Q: What chemical problem does this site on the Neisseria phage associated protein pose?

A: It mixes acidic, basic and aromatic side chains along a helix, with hydrophobic loop and strand residues nearby. A binder has to bury nonpolar surface while leaving charged groups either paired or in water.

Q: The target sequence is: MKTSTVVFGGFFMADNGERIQIPVLENPDIREINYFFSVSNFEKKAGVLVFRIIPEPKFGNTELTIYFEEGCYLPMIQTILEDGDIEVKNLKTENYSGKAREILGDSYPIEHTSKNISAIQNIISEFIRQKQTPAPMV

The starting binder, a nanobody, is: EVQLVESGGGLVQPGGSLTLSCAASGFTFSDYIMAWYRQAPGKKRELVAGVTFSGRTLYMDSVKGRFTISRDNAKNSVYLQMNSLRAEDTAVYYCAADDGYTGGPDYWGQGTLVTVSS

Co-folded model of the target and the binder:
């Protein structure tokens, strides 16, 4: 029986360091998410977006999280493995350069990040629609 | 041809109320996010309120609790009820339509002037 949905939330970081909560959107359409990005001046802000599958599945993908800061994006998918361990999926890369990028105060391989907002919007669209790992991620 | 025609602007006292209307034609209205923007002289055009095709609303902070956006898909119309008007609400108000696939509104109206003055 298929009764799952995606719930969108997260926060922006205000200039004073406080979190500004994003209103929760149940079962969002990608066009509504794109509108939110457009009107929020998203590319010039920092924060966290969360797309969570509800109810939480026993195994498989549970959420897509996007850390963002000043036009740099880190998409991550949390997955529950059959043995109960948690796996994090990232953008595909064939090689690691050893370079890192700081996002929200932490360092990440540069290859797991993107400055291409259209690619991030496509990842969100695919995840919301299918609840599966989007093509550019592993 | 796409048209967005605003009406309802005018001169009003501080604390007063106005209702703006926007009649749309030339596109599938129910598929679009509808919004009101405003532009005061010498300032950038800014979002005031939006309503999505599923009825979800969004407001800029300075108008929350005072302004209400609504849409009527049967009449291809979007409305902005403005209450407790202040001098800083003085601007040309624009109706806009956004299909949600691009980086901003696809269509704009010509605007209607709202003046809030003693």
């Amino acid at each position: 029986m298929k009764t799952s949905t995606v719930v969108f939330g997260g926060f922006f970081m205000a200039d004073n360091g406080e979190r500004i909560q994003i209103p929760v959107l149940e079962n969002p359409d990608i066009r509504e998410i794109n509108y939110f990005f457009s009107v929020s001046n998203f590319e010039k802000k920092a924060g966290v977006l969360v797309f969570r599958i509800i109810p939480e599945p026993k195994f498989g993908n549970t959420e897509l999280t996007i850390y963002f800061e000043e036009g740099c994006y880190l998409p991550m998918i949390q997955t529950i493995l059959e043995d109960g361990d948690i796996e994090v999926k990232n953008l595909k890369t064939e090689n690691y350069s050893g370079k890192a990028r700081e996002i929200l105060g932490d360092s990440y391989p540069i290859e797991h990040t993107s400055k291409n907002i259209s690619a991030i919007q496509n990842i969100i669209s695919e995840f919301i629609r299918q609840k599966q790992t989007p093509a550019p991620m592993v | 041809e796409v048209q967005l025609v605003e009406s309802g602007g005018g001169l009003v006292q501080p604390g007063g109320s106005l209702t703006l209307s926007c009649a749309a034609s030339g596109f599938t209205f129910s598929d679009y996010i509808m919004a009101w923007y405003r532009q005061a002289p010498g300032k950038k055009r800014e979002l005031v309120a939006g309503v999505t095709f599923s009825g979800r609303t969004l407001y800029m902070d300075s108008v929350k609790g005072r302004f209400t956006i609504s849409r009527d898909n049967a009449k291809n119309s979007v409305y902005l009820q403005m209450n407790s008007l202040r001098a800083e609400d003085t601007a040309v108000y624009y109706c806009a339509a956004d299909d949600g696939y691009t980086g901003g509104p696809d269509y704009w109206g010509q605007g209607t002037l709202v003046t809030v003055s003693s």

Both are numbered sequentially, without an antibody scheme. What kind of evidence is there?

A: All structures and outcomes here come from computation, not experiment. Each variant is built on the best design so far, the incumbent, and compared with it.

Q: In the model, does G103L in CDR3 tighten or loosen the complex?

A: It loosens the modelled complex. Leucine adds bulk and restricts the backbone, but neither design has a reliable placement on the target, so contacts cannot explain the loss.

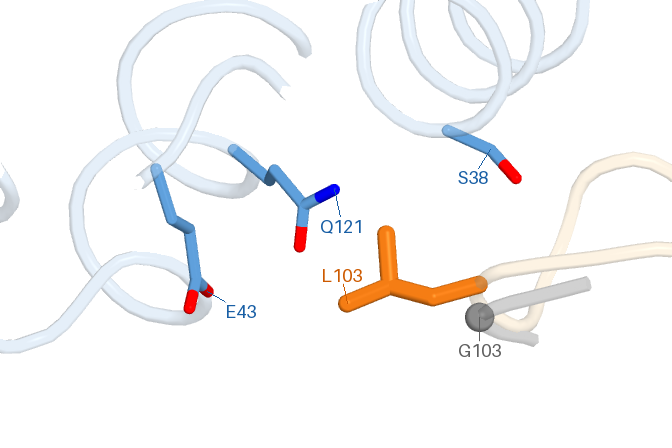
G103L near target S38, E43 and Q121, with the old side chain gray, the new one orange and target residues blue. In every panel, a dashed line is a polar contact in that particular model; a bond that most other predictions lack is treated as absent in the text.

Q: How would I33L+T52F change the interaction?

A: It is predicted to weaken it. The changes reshape a CDR1 side chain and replace a CDR2 hydroxyl with a ring. The binding geometry stays uncertain, and neither change can be singled out.

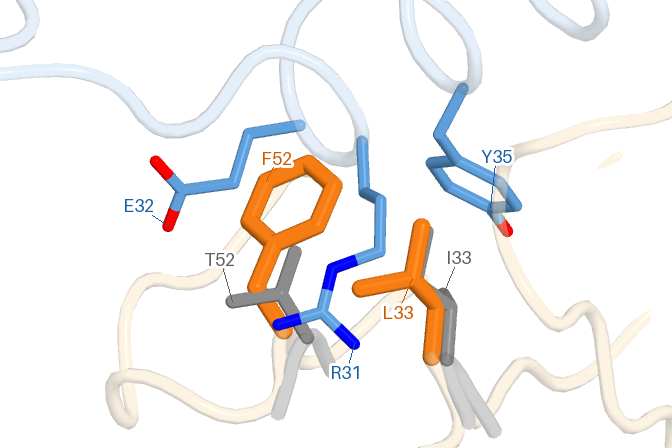
I33L+T52F with target R31, E32 and Y35.

Q: Evaluate the effect of F53Y on affinity.

A: Predicted affinity decreases. This CDR2 ring gains only a hydroxyl, and without a trustworthy complex the reason is unclear.

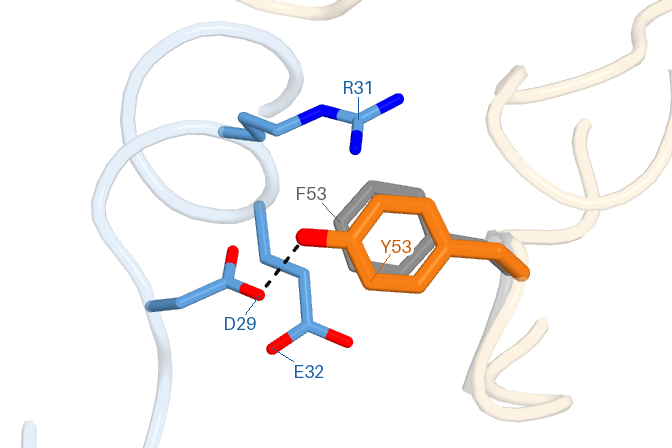
F53Y with target D29, R31 and E32.

Q: Predict the outcome of T52D+F53Y for complex formation.

A: Complex formation is predicted to be disfavoured. CDR2 now carries a negative charge beside the tyrosine, and the binder still finds no convincing position.

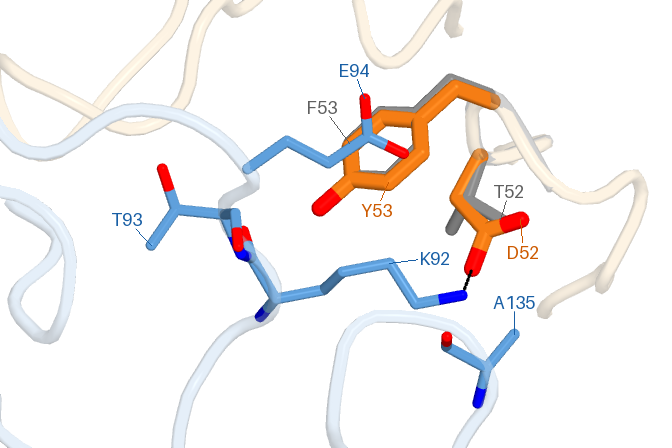
T52D+F53Y with target K92, T93, E94 and A135, the old binder overlaid on the new pose.

Q: Does A35Y+F53W improve affinity?

A: No, computed affinity drops. Both changes add bulk, in CDR1 and CDR2 respectively, but no dependable contacts show whether crowding is responsible.

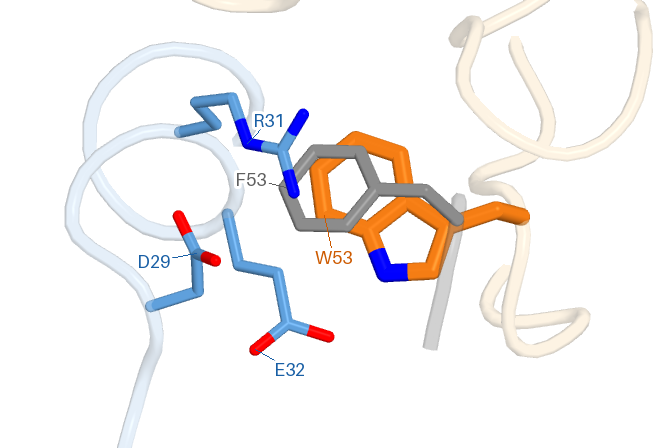
F53W with target D29, R31 and E32.

Q: Does F53K+Y101F tighten or loosen the modelled complex?

A: It loosens it in the model. CDR2 trades a ring for a positive charge and CDR3 loses a hydroxyl, with the placement still unresolved. The starting design remains the incumbent.

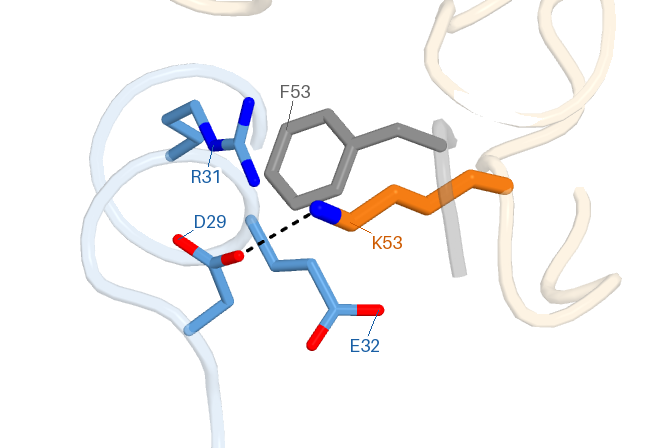
F53K with target D29, R31 and E32.

Q: How would A35G change the interaction?

A: It is predicted to strengthen it, and this variant becomes the incumbent. The binder now adopts a well-defined position, with its G35 in CDR1 just grazing target Y35. So light a contact explains little by itself, but removing the methyl may give the target's ring, or neighbouring binder side chains, room to settle.

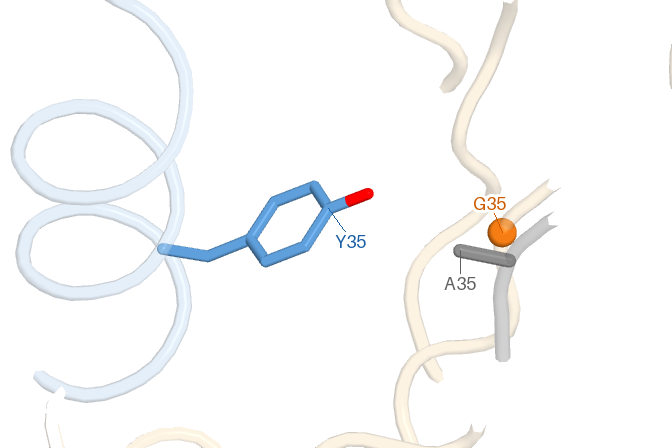
A35G with target Y35.

Q: Evaluate the effect of G50L+F53Y on affinity.

A: Predicted affinity falls sharply. In the incumbent's CDR2, G50 brushes target Y35, while F53 rests against target D29, R31 and E32. The variant loses that defined arrangement. Leucine may crowd the target's tyrosine, though F53Y could also contribute.

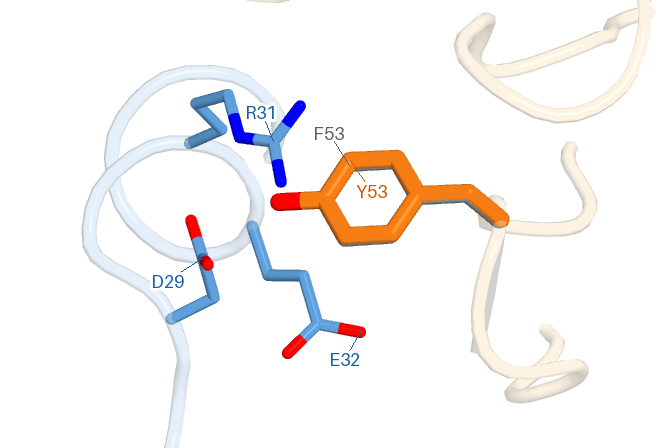
F53Y with target D29, R31 and E32, the variant overlaid on the earlier design's pose.

Q: Predict the outcome of F53K+Y101F on this incumbent.

A: Complex formation is predicted to be strongly disfavoured. Binder F53 and Y101 both lie against target R31 beforehand, and afterwards the binder has no reliable placement. Lysine beside arginine suggests repulsion, but the two changes are not separated.

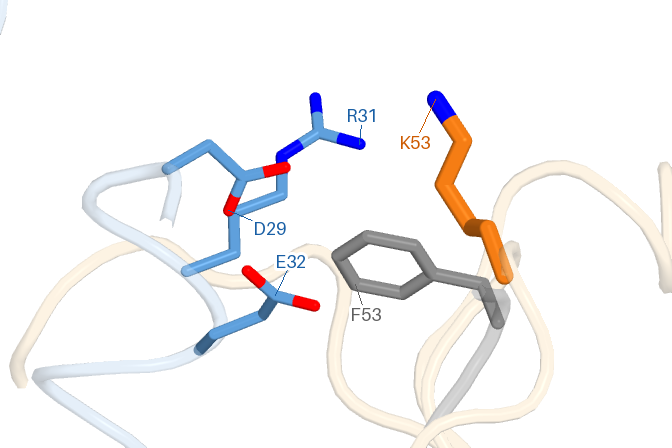
F53K with target D29, R31 and E32.

Q: Does F53L+G104L improve affinity?

A: No, computed affinity drops steeply. The binder gives up its flat ring against target D29, R31 and E32, along with a CDR3 glycine that skims target S38. Branched leucines may fit either space poorly, but the resulting complex is too uncertain to tell.

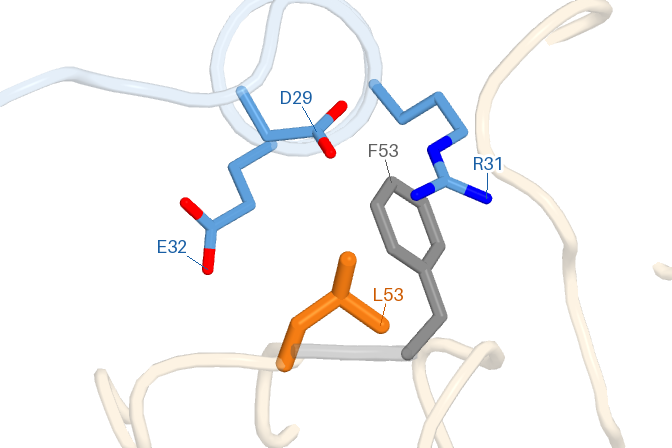
F53L with target D29, R31 and E32.

Q: Does R56Y+D106N tighten or loosen the complex?

A: It tightens the modelled complex, and both changes join A35G in the incumbent. Binder R56, in CDR2, lies against target L25 and E32, forms a salt bridge with that glutamate, and hydrogen-bonds to the target backbone at E26 and N27. Tyrosine instead sits against target P23 and L25 and hydrogen-bonds to the P23 backbone. Binder L58 also gains contact with target F36.

Burying nonpolar surface plausibly outweighs the lost salt bridge, which has to compete with water. Position 106 in CDR3 makes no lasting target contact with either residue, though an indirect contribution remains possible.

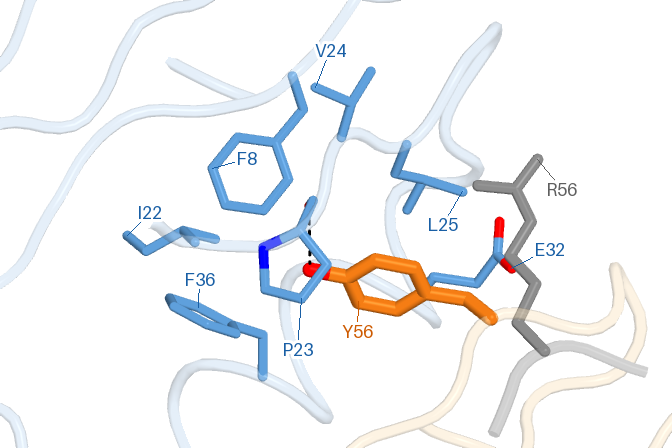
R56Y with target F8, I22, P23, V24, L25, E32 and F36.

Q: How would F53R change the interaction?

A: It is predicted to weaken it greatly. Arginine forms a salt bridge with target D29 and still touches target R31, but it loses the packing against target E32 and brings two positive charges together. This patch apparently prefers a neutral ring, which can cover the carbon portions of charged side chains without repelling any.

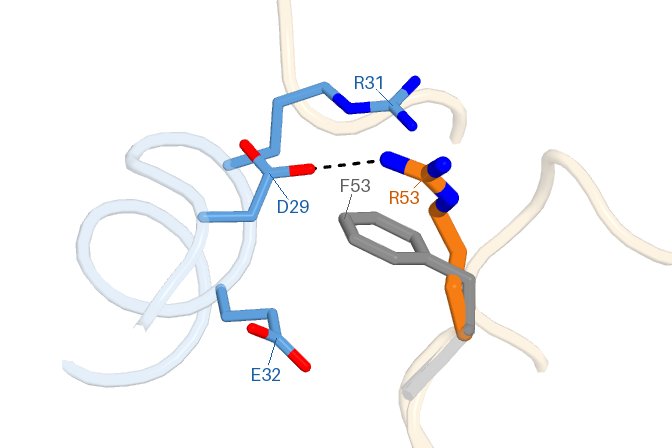
F53R with target D29, R31 and E32.

Q: Evaluate the effect of F53Q+Y101Q on affinity.

A: Predicted affinity decreases substantially. Binder Q101 keeps the tyrosine's contact with target R31, but binder Q53 only grazes target R31 and E32 and no longer rests on D29. Neutrality alone seems insufficient at position 53, although losing either ring could matter.

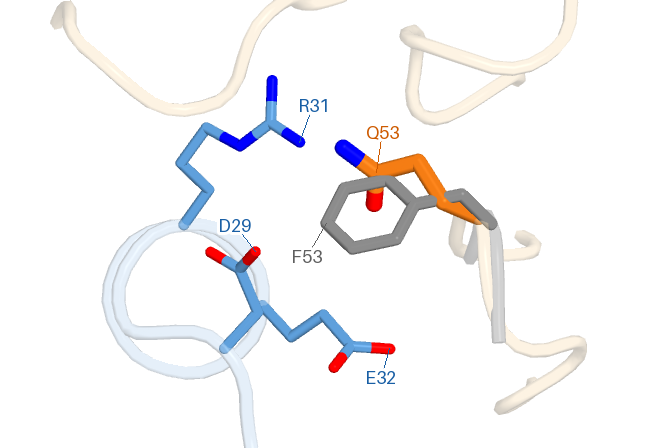
F53Q with target D29, R31 and E32.

Q: Predict the outcome of G100W for complex formation.

A: It is predicted to be strongly disfavoured. This CDR3 glycine lightly touches target R31 and N34, whereas tryptophan presses against both, plus target Y35 and S38. The broader contact does not explain the loss. Perhaps the loop needs glycine's backbone freedom, or its small size, to sit well against the helix.

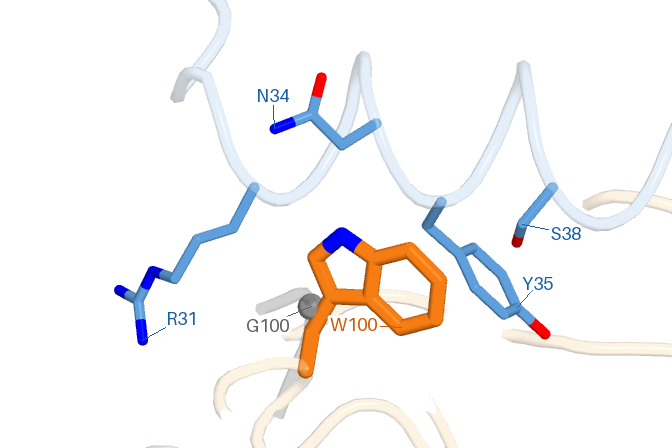
G100W with target R31, N34, Y35 and S38.

Q: Does Y56W+G103S improve affinity?

A: Yes, predicted affinity improves, and both changes are carried forward. Tryptophan keeps the tyrosine's contacts with target P23 and L25, including the hydrogen bond to the P23 backbone, and also reaches target F8 and F36. Binder L58 gains contact with target P23 too.

The larger ring plausibly fills this hydrophobic patch better while still offering a hydrogen-bond donor. In CDR3, serine loses the glycine's faint contact with target S38, and its share of the outcome is unknown.

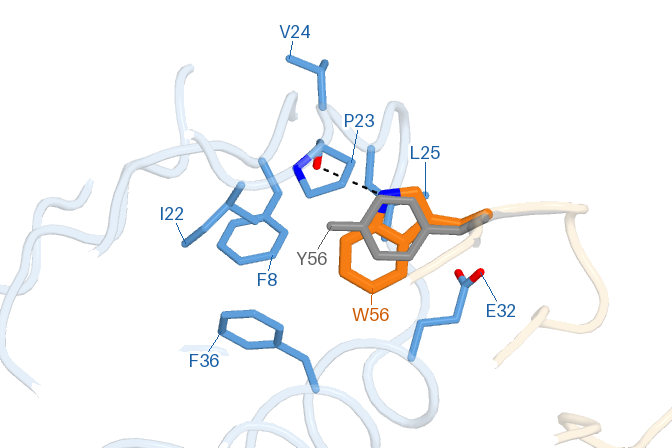
Y56W with target F8, I22, P23, V24, L25, E32 and F36.

Q: Does F53Y+W56K tighten or loosen the complex?

A: It loosens the modelled complex greatly. Binder Y53 keeps the ring's contacts and adds a hydrogen bond to target D29. Binder K56 lies along target L25, P28 and E32, with a salt bridge to E32 and a hydrogen bond to the E26 backbone. Binder D31 and D99 also gain backbone hydrogen bonds to target R31.

However, position 56 lets go of target F8, P23 and F36, and binder L58 loses F36 as well. The new polar bonds apparently cannot replace that burial, though F53Y may share the blame.

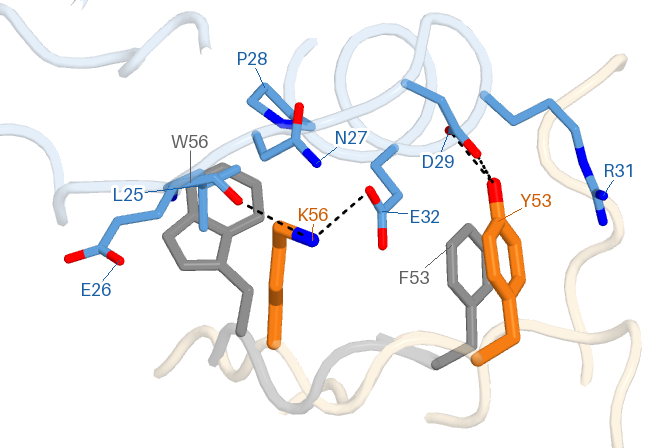
F53Y+W56K with target L25, E26, N27, P28, D29, R31 and E32.

Q: How would F53K+N106S change the interaction?

A: It is expected to weaken it severely. The ring's packing against target D29, R31 and E32 disappears, leaving lysine's charge near R31. Binder position 106 has no persistent contact before or after. The resemblance to F53R suggests repulsion and lost packing, without isolating the cause.

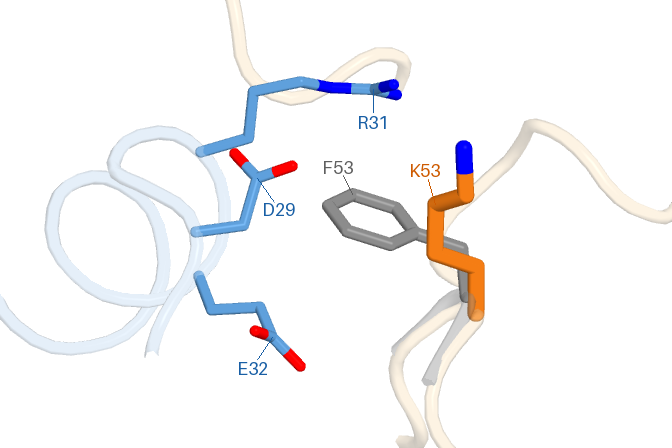
F53K with target D29, R31 and E32.

Q: Which design is best overall?

A: The one carrying A35G+R56W+G103S+D106N. It is predicted to bind far better than the start, with a confidently modelled interface.

Its sequence is: EVQLVESGGGLVQPGGSLTLSCAASGFTFSDYIMGWYRQAPGKKRELVAGVTFSGWTLYMDSVKGRFTISRDNAKNSVYLQMNSLRAEDTAVYYCAADDGYTSGPNYWGQGTLVTVSS

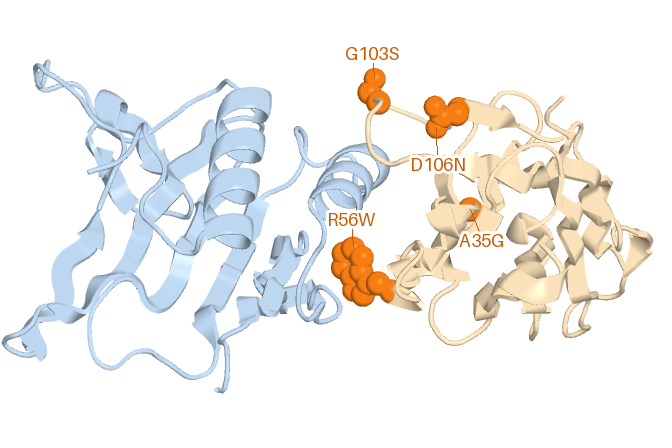
The final complex, with the target pale blue, the binder pale orange and side chains that differ from the start as orange spheres.

Q: What does this target want from a binder?

A: The predictions favour two aromatic anchors in CDR2. Tryptophan at 56 covers target F8, P23, L25 and F36 while hydrogen-bonding to the P23 backbone. Phenylalanine at 53 lies across target D29, R31 and E32, flanked by the binder's small hydroxyl residues T52 and S54, which hydrogen-bond to target E32.

Around them, binder I33, L58 and D98 meet target Y35, and L58 also touches target P23 and F36. Framework L47 contacts target V39, and binder Y101 rests against target R31. Glycine is favoured at binder position 35 and at 100, where its backbone hydrogen-bonds to target N34. Binder S103 and N106 have no demonstrated role of their own.

The predictions argue against bulk at those glycines, positive charge beside target R31, and trading aromatic packing for salt bridges or extra hydrogen bonds.